User: The target is the hydrogenase maturation nickel metallochaperone HypA from Gemmatimonadota: MHEMSLALEVCRIAKRHVSREQLEQIVEVGIEVGDQSGVEPDSLEFWLESMLTTPPFKQGRPVITRVRGDVLRVSYLEVDDGRPDD

The starting minibinder is: SNPVPVRLPRGNRRIYLEPAPGQEPGDGDPATVSLRAFRASYEAFLRSYQPEFEEFLQDPEFRRLLEAAQ

A model of the two together, with the target as the first chain:
């Protein structure tokens, strides 16, 4: 359950950096997980895969990069705000 | 048919969450999760994100996932 709480904070960070409407447009969330953080990347990924596809999100997925140090950081948000007209 | 390789989606753009000018990466960076706060008190940490948790709880699929993970 600890990684669930950290995933909730990742979602809050996303909400602070895009508009409410853009949350449904998020397709990727880049996350840096430090090797001294004590965070289990697979567990964090599991929760984020569920949360980023649950309202208010729609189609997001986490992309975890392992880094050095005691850090957990959202490095980027990728949005599809010029959707193909297919 | 072959799997499609990862390619740049049309209309996608990537927003990099850089620290504000003069701000160091780490705690205090709005893109960083405060692991210090998390370690200090799990219940206080979870309580501070209660609105996000409550919003996810509106989804029946998420509730089933949470129940299964207990």
């Amino acid at each position: 359950m600890h990684e669930m709480s950290l995933a909730l904070e990742v979602c809050r960070i996303a909400k602070r950096h895009v508009s409410r409407e853009q949350l449904e447009q998020i397709v990727e969330v880049g996350i840096e997980v430090g090797d001294q953080s004590g965070v289990e990347p697979d567990s964090l990924e599991f929760w984020l895969e569920s949360m980023l596809t649950t309202p208010p999100f729609k189609q997001g997925r986490p992309v975890i990069t392992r880094v050095r140090g005691d850090v957990l950081r959202v490095s980027y948000l990728e949005v599809d705000d010029g959707r193909p007209d297919d | 048919s072959n799997p499609v390789p990862v390619r740049l989606p049309r209309g996608n753009r990537r927003i990099y969450l850089e620290p504000a000018p003069g701000q160091e990466p780490g705690d205090g960076d709005p893109a960083t999760v405060s692991l210090r706060a998390f370690r200090a008190s799990y219940e206080a940490f979870l309580r501070s994100y209660q609105p996000e948790f409550e919003e996810f709880l509106q989804d029946p699929e998420f509730r089933r996932l949470l129940e299964a993970a207990q």

All structures and binding outcomes here are predictions, untested by experiment.

As a first step, is mutating the binder's Gly11 to Tyr, Ile15 to Val and Phe38 to Gly an improvement?

Advisor: No, it is a predicted setback. Positions 11 and 15 lie in the binder's second strand, and 38 in its first helix. Neither design docks reliably, so contacts cannot explain the result. The start remains the template, the best design so far and the basis for the next step.

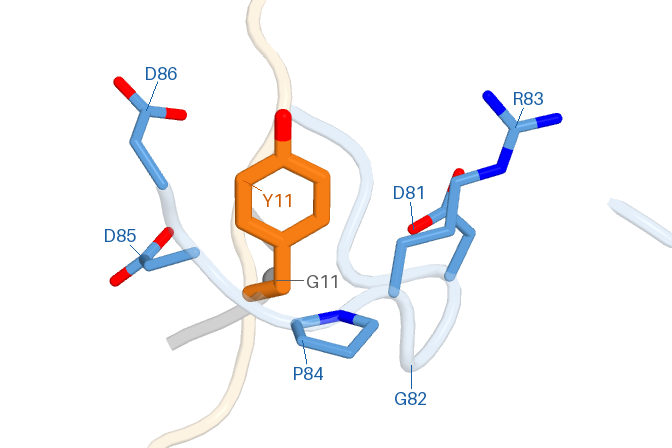
Gly11 to Tyr, old in gray and new in orange, with target Asp81 through Asp86 in blue. Here and below, any dashes link polar atoms that lie close in one sampled model; the description keeps to bonds found in a majority of the models.

User: Briefly: Asn12 to Ile, Leu35 to Tyr, Tyr49 to Glu, and binding?

Advisor: They are predicted to impair it. The mutations fall in the second strand, first helix and second helix respectively, and there is still no dependable interface to interpret. The template stays.

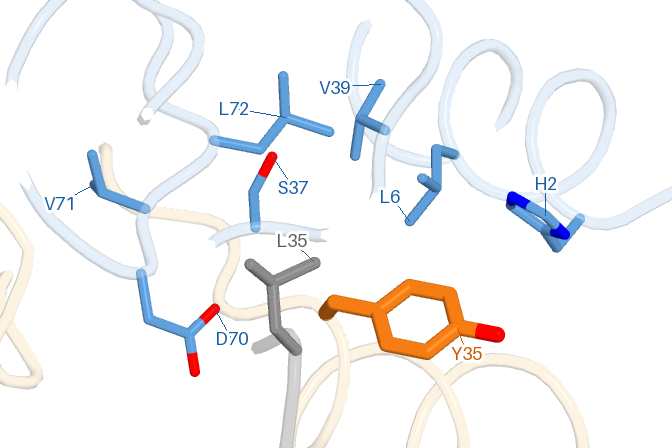
Leu35 to Tyr, with target Leu6, Val71 and Leu72.

User: Where does Tyr42 to Pro land relative to the template?

Advisor: Above it in the predictions, so it is carried forward. The binder now takes a definite position, although Pro42, in its second helix, makes no consistent target contact. Proline restricts the backbone, so the benefit may come through the binder's shape.

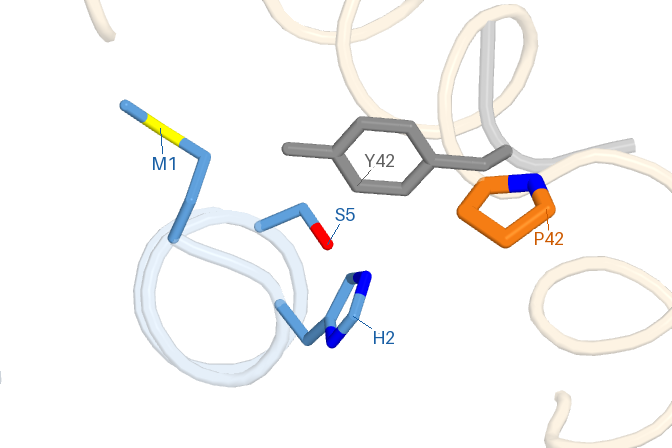
Tyr42 to Pro, with target Met1, His2 and Ser5.

User: How would you describe the impact of Glu18 to Gln, Leu35 to Trp and Glu55 to Ile?

Advisor: Strongly negative, by prediction, and none is kept. In the template, strand residue Glu18 grazes target Arg73, Leu35 nestles against target Ser37 and Asp70 through Leu72, and second-helix Glu55 forms salt bridges with target Lys15 and Arg20. The variant no longer docks reliably. Tryptophan may be too bulky, and isoleucine cannot pair with charges.

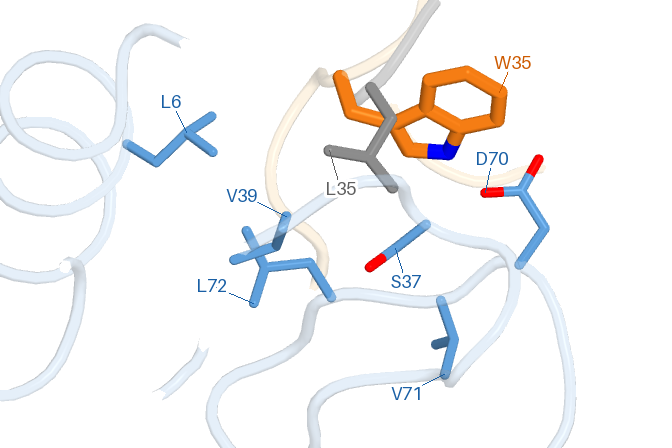
Leu35 to Trp, with target Ser37, Asp70, Val71 and Leu72.

User: Do Phe45 to Met, Asp59 to Asn and Leu66 to Gly weaken or strengthen the association?

Advisor: They are expected to weaken it, so the template holds. Second-helix Phe45 lies against target Ser5, Leu6 and Glu9, loop residue Asp59 against target Thr54, and third-helix Leu66 against target Trp47. The variant has no clear placement, perhaps because it offers less hydrophobic surface.

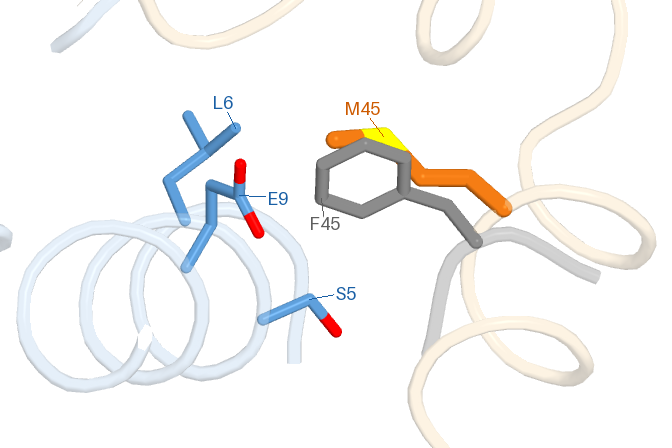
Phe45 to Met, with target Ser5, Leu6 and Glu9.

User: Is Arg13 to Thr with Tyr49 to Val harmful or helpful?

Advisor: Very helpful, the predictions say, and this becomes the template. Thr13 keeps the second strand's backbone hydrogen bond to target Val79 but loses arginine's salt bridge to target Asp81. Val49 meets target Leu8, Glu9 and Arg12 as tyrosine does, minus the hydrogen bond to Glu9. Threonine favors strands and valine may fit more easily against the target helix, but neither is tested alone.

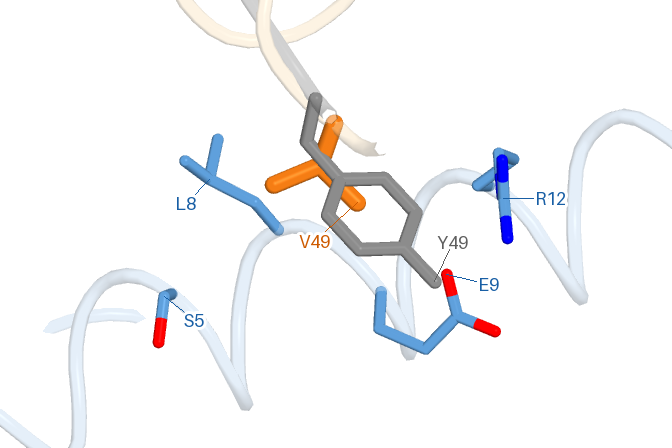
Tyr49 to Val, with target Leu8, Glu9 and Arg12.

User: Is Ile15 to Leu an improvement over the template?

Advisor: No, it is predicted to be on par, so Ile15 stays. Both residues bond to target Leu77 backbone to backbone, which probably makes the side chain's branching unimportant.

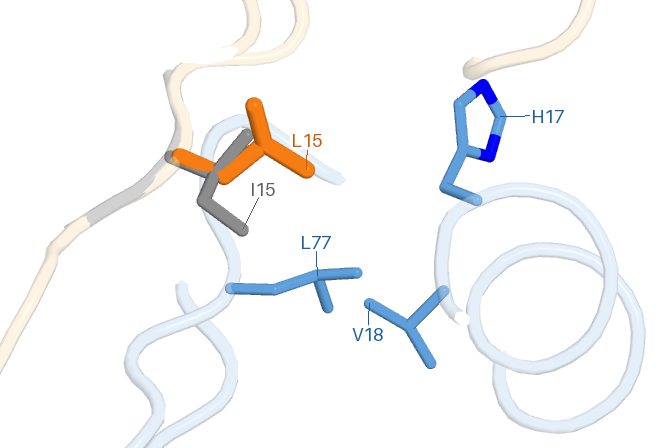
Ile15 to Leu, with target His17, Val18 and Leu77.

User: Briefly: Val33 to Arg, Glu55 to Phe, and binding?

Advisor: They severely impair modelled binding and are dropped. The binder's loop residue Val33 touches target Glu9 and Leu72 and bonds to the latter's backbone, whereas Arg33 finds no lasting contact. Phe55 rests on target Pro55 and Pro56 but forfeits the salt bridges to Lys15 and Arg20. Either loss could be responsible.

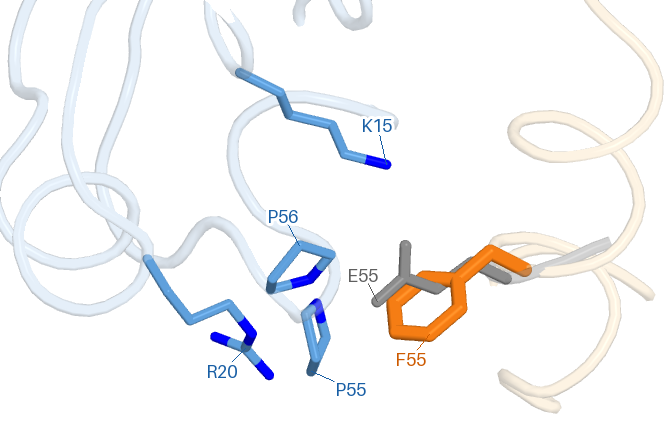
Glu55 to Phe, with target Lys15, Arg20, Pro55 and Pro56.

User: Where does Leu35 to Asn land?

Advisor: Far below the template in the predictions, so leucine stays. Asn35 hydrogen-bonds to target His2 and the Ser37 backbone and touches Leu6 and Leu72, but lacks leucine's contacts with target Asp70 and Val71. This lone mutation suggests that the site favors hydrophobic packing over added hydrogen bonds.

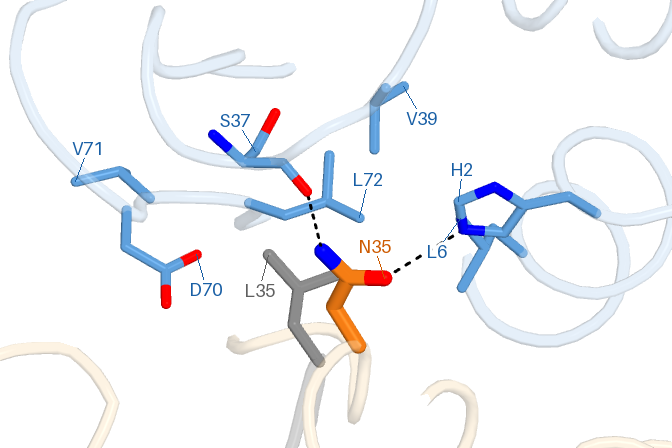
Leu35 to Asn, with target His2, Leu6, Ser37 and Leu72.

User: How would you describe the impact of Thr13 to Asn and Glu52 to Ala?

Advisor: Negative, as computed, leaving the template unchanged. Asn13 preserves the backbone bond to target Val79. In the second helix, Glu52 leans on target Arg12 and pairs with Lys15, while alanine only brushes target Leu8 and Lys15. The lost salt bridge is a plausible cause, as is asparagine's weaker preference for strands.

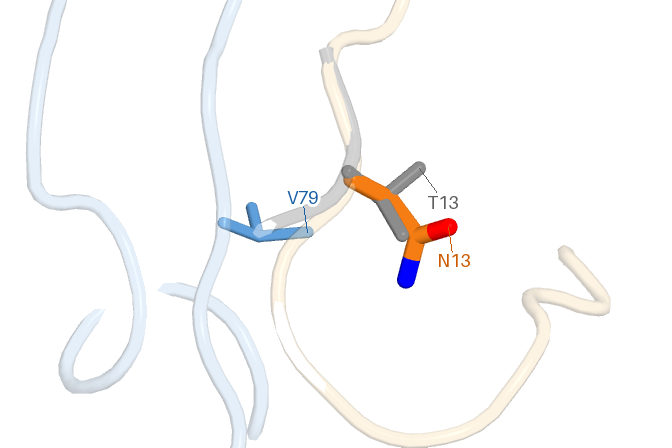
Thr13 to Asn, with target Val79.

User: Do Ile15 to Ala, Arg39 to Ala and Phe45 to Asn weaken or strengthen the association?

Advisor: They greatly weaken the predicted association and are set aside. Ala15 retains the backbone bond to target Leu77. Removing first-helix Arg39 costs a salt bridge to target Asp70 and a hydrogen bond to Ser37, and Asn45 scarcely reaches the target helix that phenylalanine covers. The losses may add up.

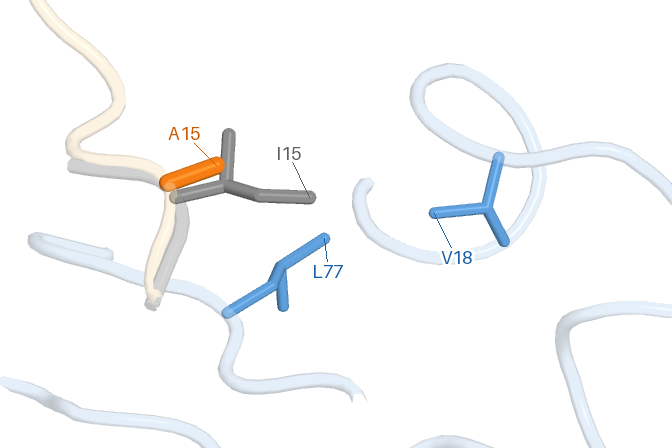
Ile15 to Ala, with target Val18 and Leu77.

User: Is Ile15 to Leu with Phe53 to Leu harmful or helpful?

Advisor: Neither, by prediction, so the template stands. Leu15 keeps its backbone bond, and second-helix Leu53 meets target Met4 and Leu8 as phenylalanine does. A smaller hydrophobic side chain seems sufficient there.

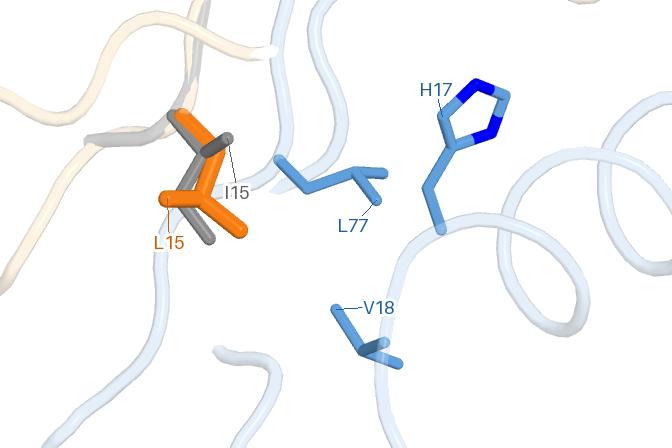
Ile15 to Leu, with target His17, Val18 and Leu77.

User: Is the variant with Arg7 to Glu, Pro9 to Tyr and Gly11 to Glu an improvement?

Advisor: No, it is computed to be on par and is not adopted. First-strand Arg7 pairs with target Asp86 and bonds to the Pro84 backbone, but also sits near the target's like-charged Arg83. Glu7 gives up all of these, so the effects may cancel. Binder positions 9, in a loop, and 11 hardly engage the target either way.

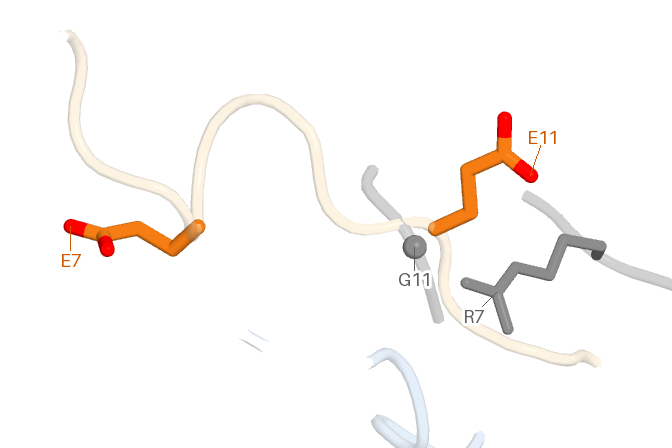
Arg7 to Glu and Gly11 to Glu, with the old binder overlaid on the new pose and no target residue close enough to draw.

User: Briefly: Ser1 to Pro, Thr32 to Arg, Val33 to Glu, and binding?

Advisor: They sharply impair predicted binding, and the template is retained. All sit in loops. Pro1 loses serine's hydrogen bond to target His17, while position 32 remains peripheral. Glu33 merely skims target Arg73, abandoning valine's hold on Leu72. As with Arg33, a charged side chain may suit this spot poorly, though both come with other mutations.

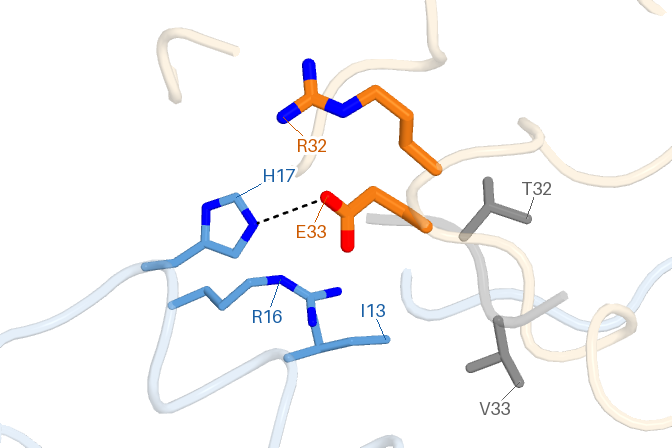
Val33 to Glu and Thr32 to Arg, with the old binder overlaid on the new pose beside target Ile13, Arg16 and His17.

User: Where does the combination of Val49 to Leu, Phe56 to Leu and Leu65 to Val land?

Advisor: On par in the predictions, so nothing changes. Leu49 keeps valine's partners. Second-helix Leu56 retains target Met51 and Thr54 but loses Leu8, Cys11 and Phe57, and third-helix Val65 retains target Phe46 but loses Trp47. The contacts do not explain why this thinner packing is tolerated.

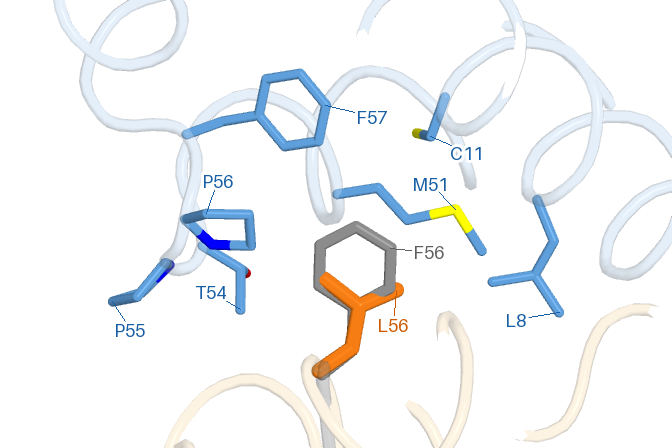
Phe56 to Leu, with target Leu8, Cys11, Met51, Thr54 and Phe57.

User: How would you describe the impact of Leu66 to Tyr?

Advisor: Negligible, as modelled, and leucine stays. Tyrosine lies against target Met4 instead of Trp47, apparently an even trade of hydrophobic partners.

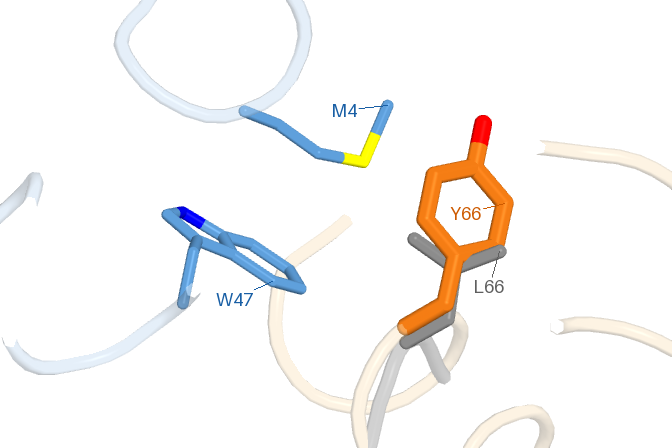
Leu66 to Tyr, with target Met4 and Trp47.

User: Do Arg14 to Lys and Ala31 to Ile weaken or strengthen the association?

Advisor: They are predicted to weaken it, and neither is kept. Second-strand Arg14 forms salt bridges with target Glu28 and Glu78, while lysine keeps only the packing against target Tyr76. Arginine's broader charged group may span the acids better. Loop residue Ile31 preserves the backbone bond to target Val74, but its bulk could also contribute.

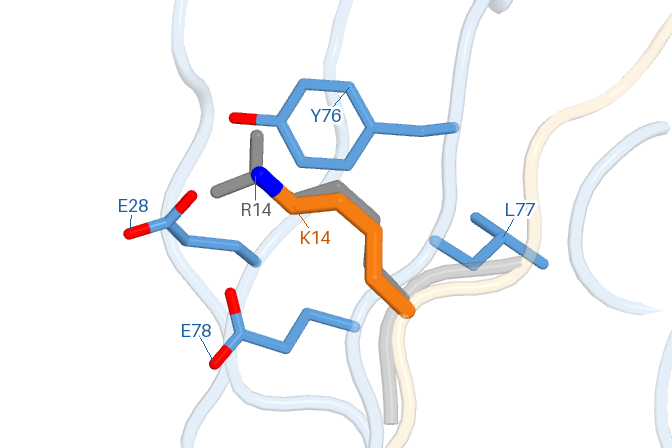
Arg14 to Lys, with target Glu28, Tyr76 and Glu78.

User: Are Pro3 to Ile, Arg10 to Asn and Ile15 to Leu harmful or helpful?

Advisor: Helpful, according to the predictions, and all are carried forward. First-strand Ile3 settles against target His17, whereas proline has no regular partner. Loop residue Asn10 gives up a salt bridge to target Glu78, and Leu15 keeps its backbone bond. Ile15 to Leu is neutral alone, so the gain probably involves position 3 or 10, though neither is isolated.

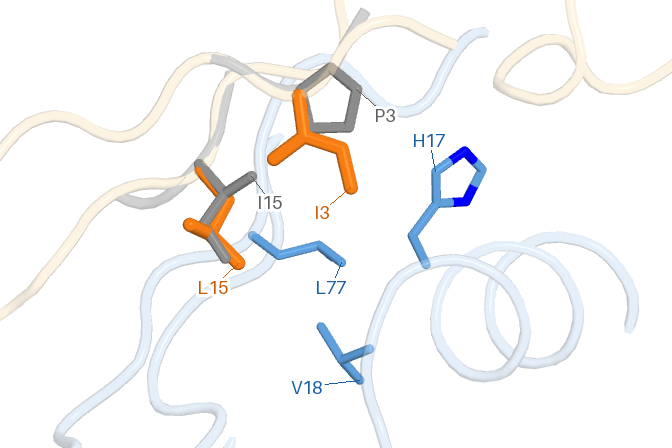
Ile15 to Leu and Pro3 to Ile, with target His17, Val18 and Leu77.

User: Which design is best overall, and what does this target want?

Advisor: The best carries Pro3 to Ile, Arg10 to Asn, Arg13 to Thr, Ile15 to Leu, Tyr42 to Pro and Tyr49 to Val. It ranks far above the start, with a confidently predicted interface: SNIVPVRLPNGNTRLYLEPAPGQEPGDGDPATVSLRAFRASPEAFLRSVQPEFEEFLQDPEFRRLLEAAQ

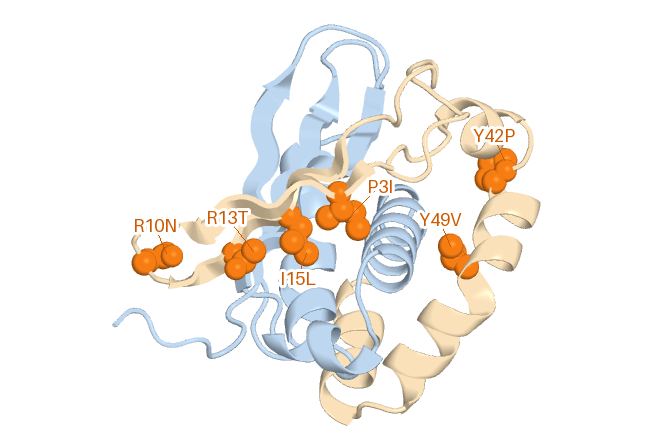
The final complex, with the target pale blue, the binder pale orange and side chains that differ from the start as orange spheres.

The predictions favor a binder that pairs backbones with the target's strand from Leu72 to Val79, using binder positions 13, 15, 17, 31 and 33. They also favor hydrophobic packing. The clearest case is binder Leu35, with Val33 joining it at target Leu72, while binder Phe45, Val49 and Phe53 cover the target's first helix. Leucine appears acceptable at 49, 53 and 56.

Around this core, the favored designs match charges: binder Arg14 with target Glu28 and Glu78, binder Arg39 with target Asp70, and binder Glu52 and Glu55 with the target's Lys15 and Arg20 patch. Binder Pro42 seems to help indirectly.

The predictions argue against asparagine at 35. Less certainly, since the mutations come in groups, they disfavor large aromatics there, charges at 33, replacing Phe45, and removing those matched salt bridges.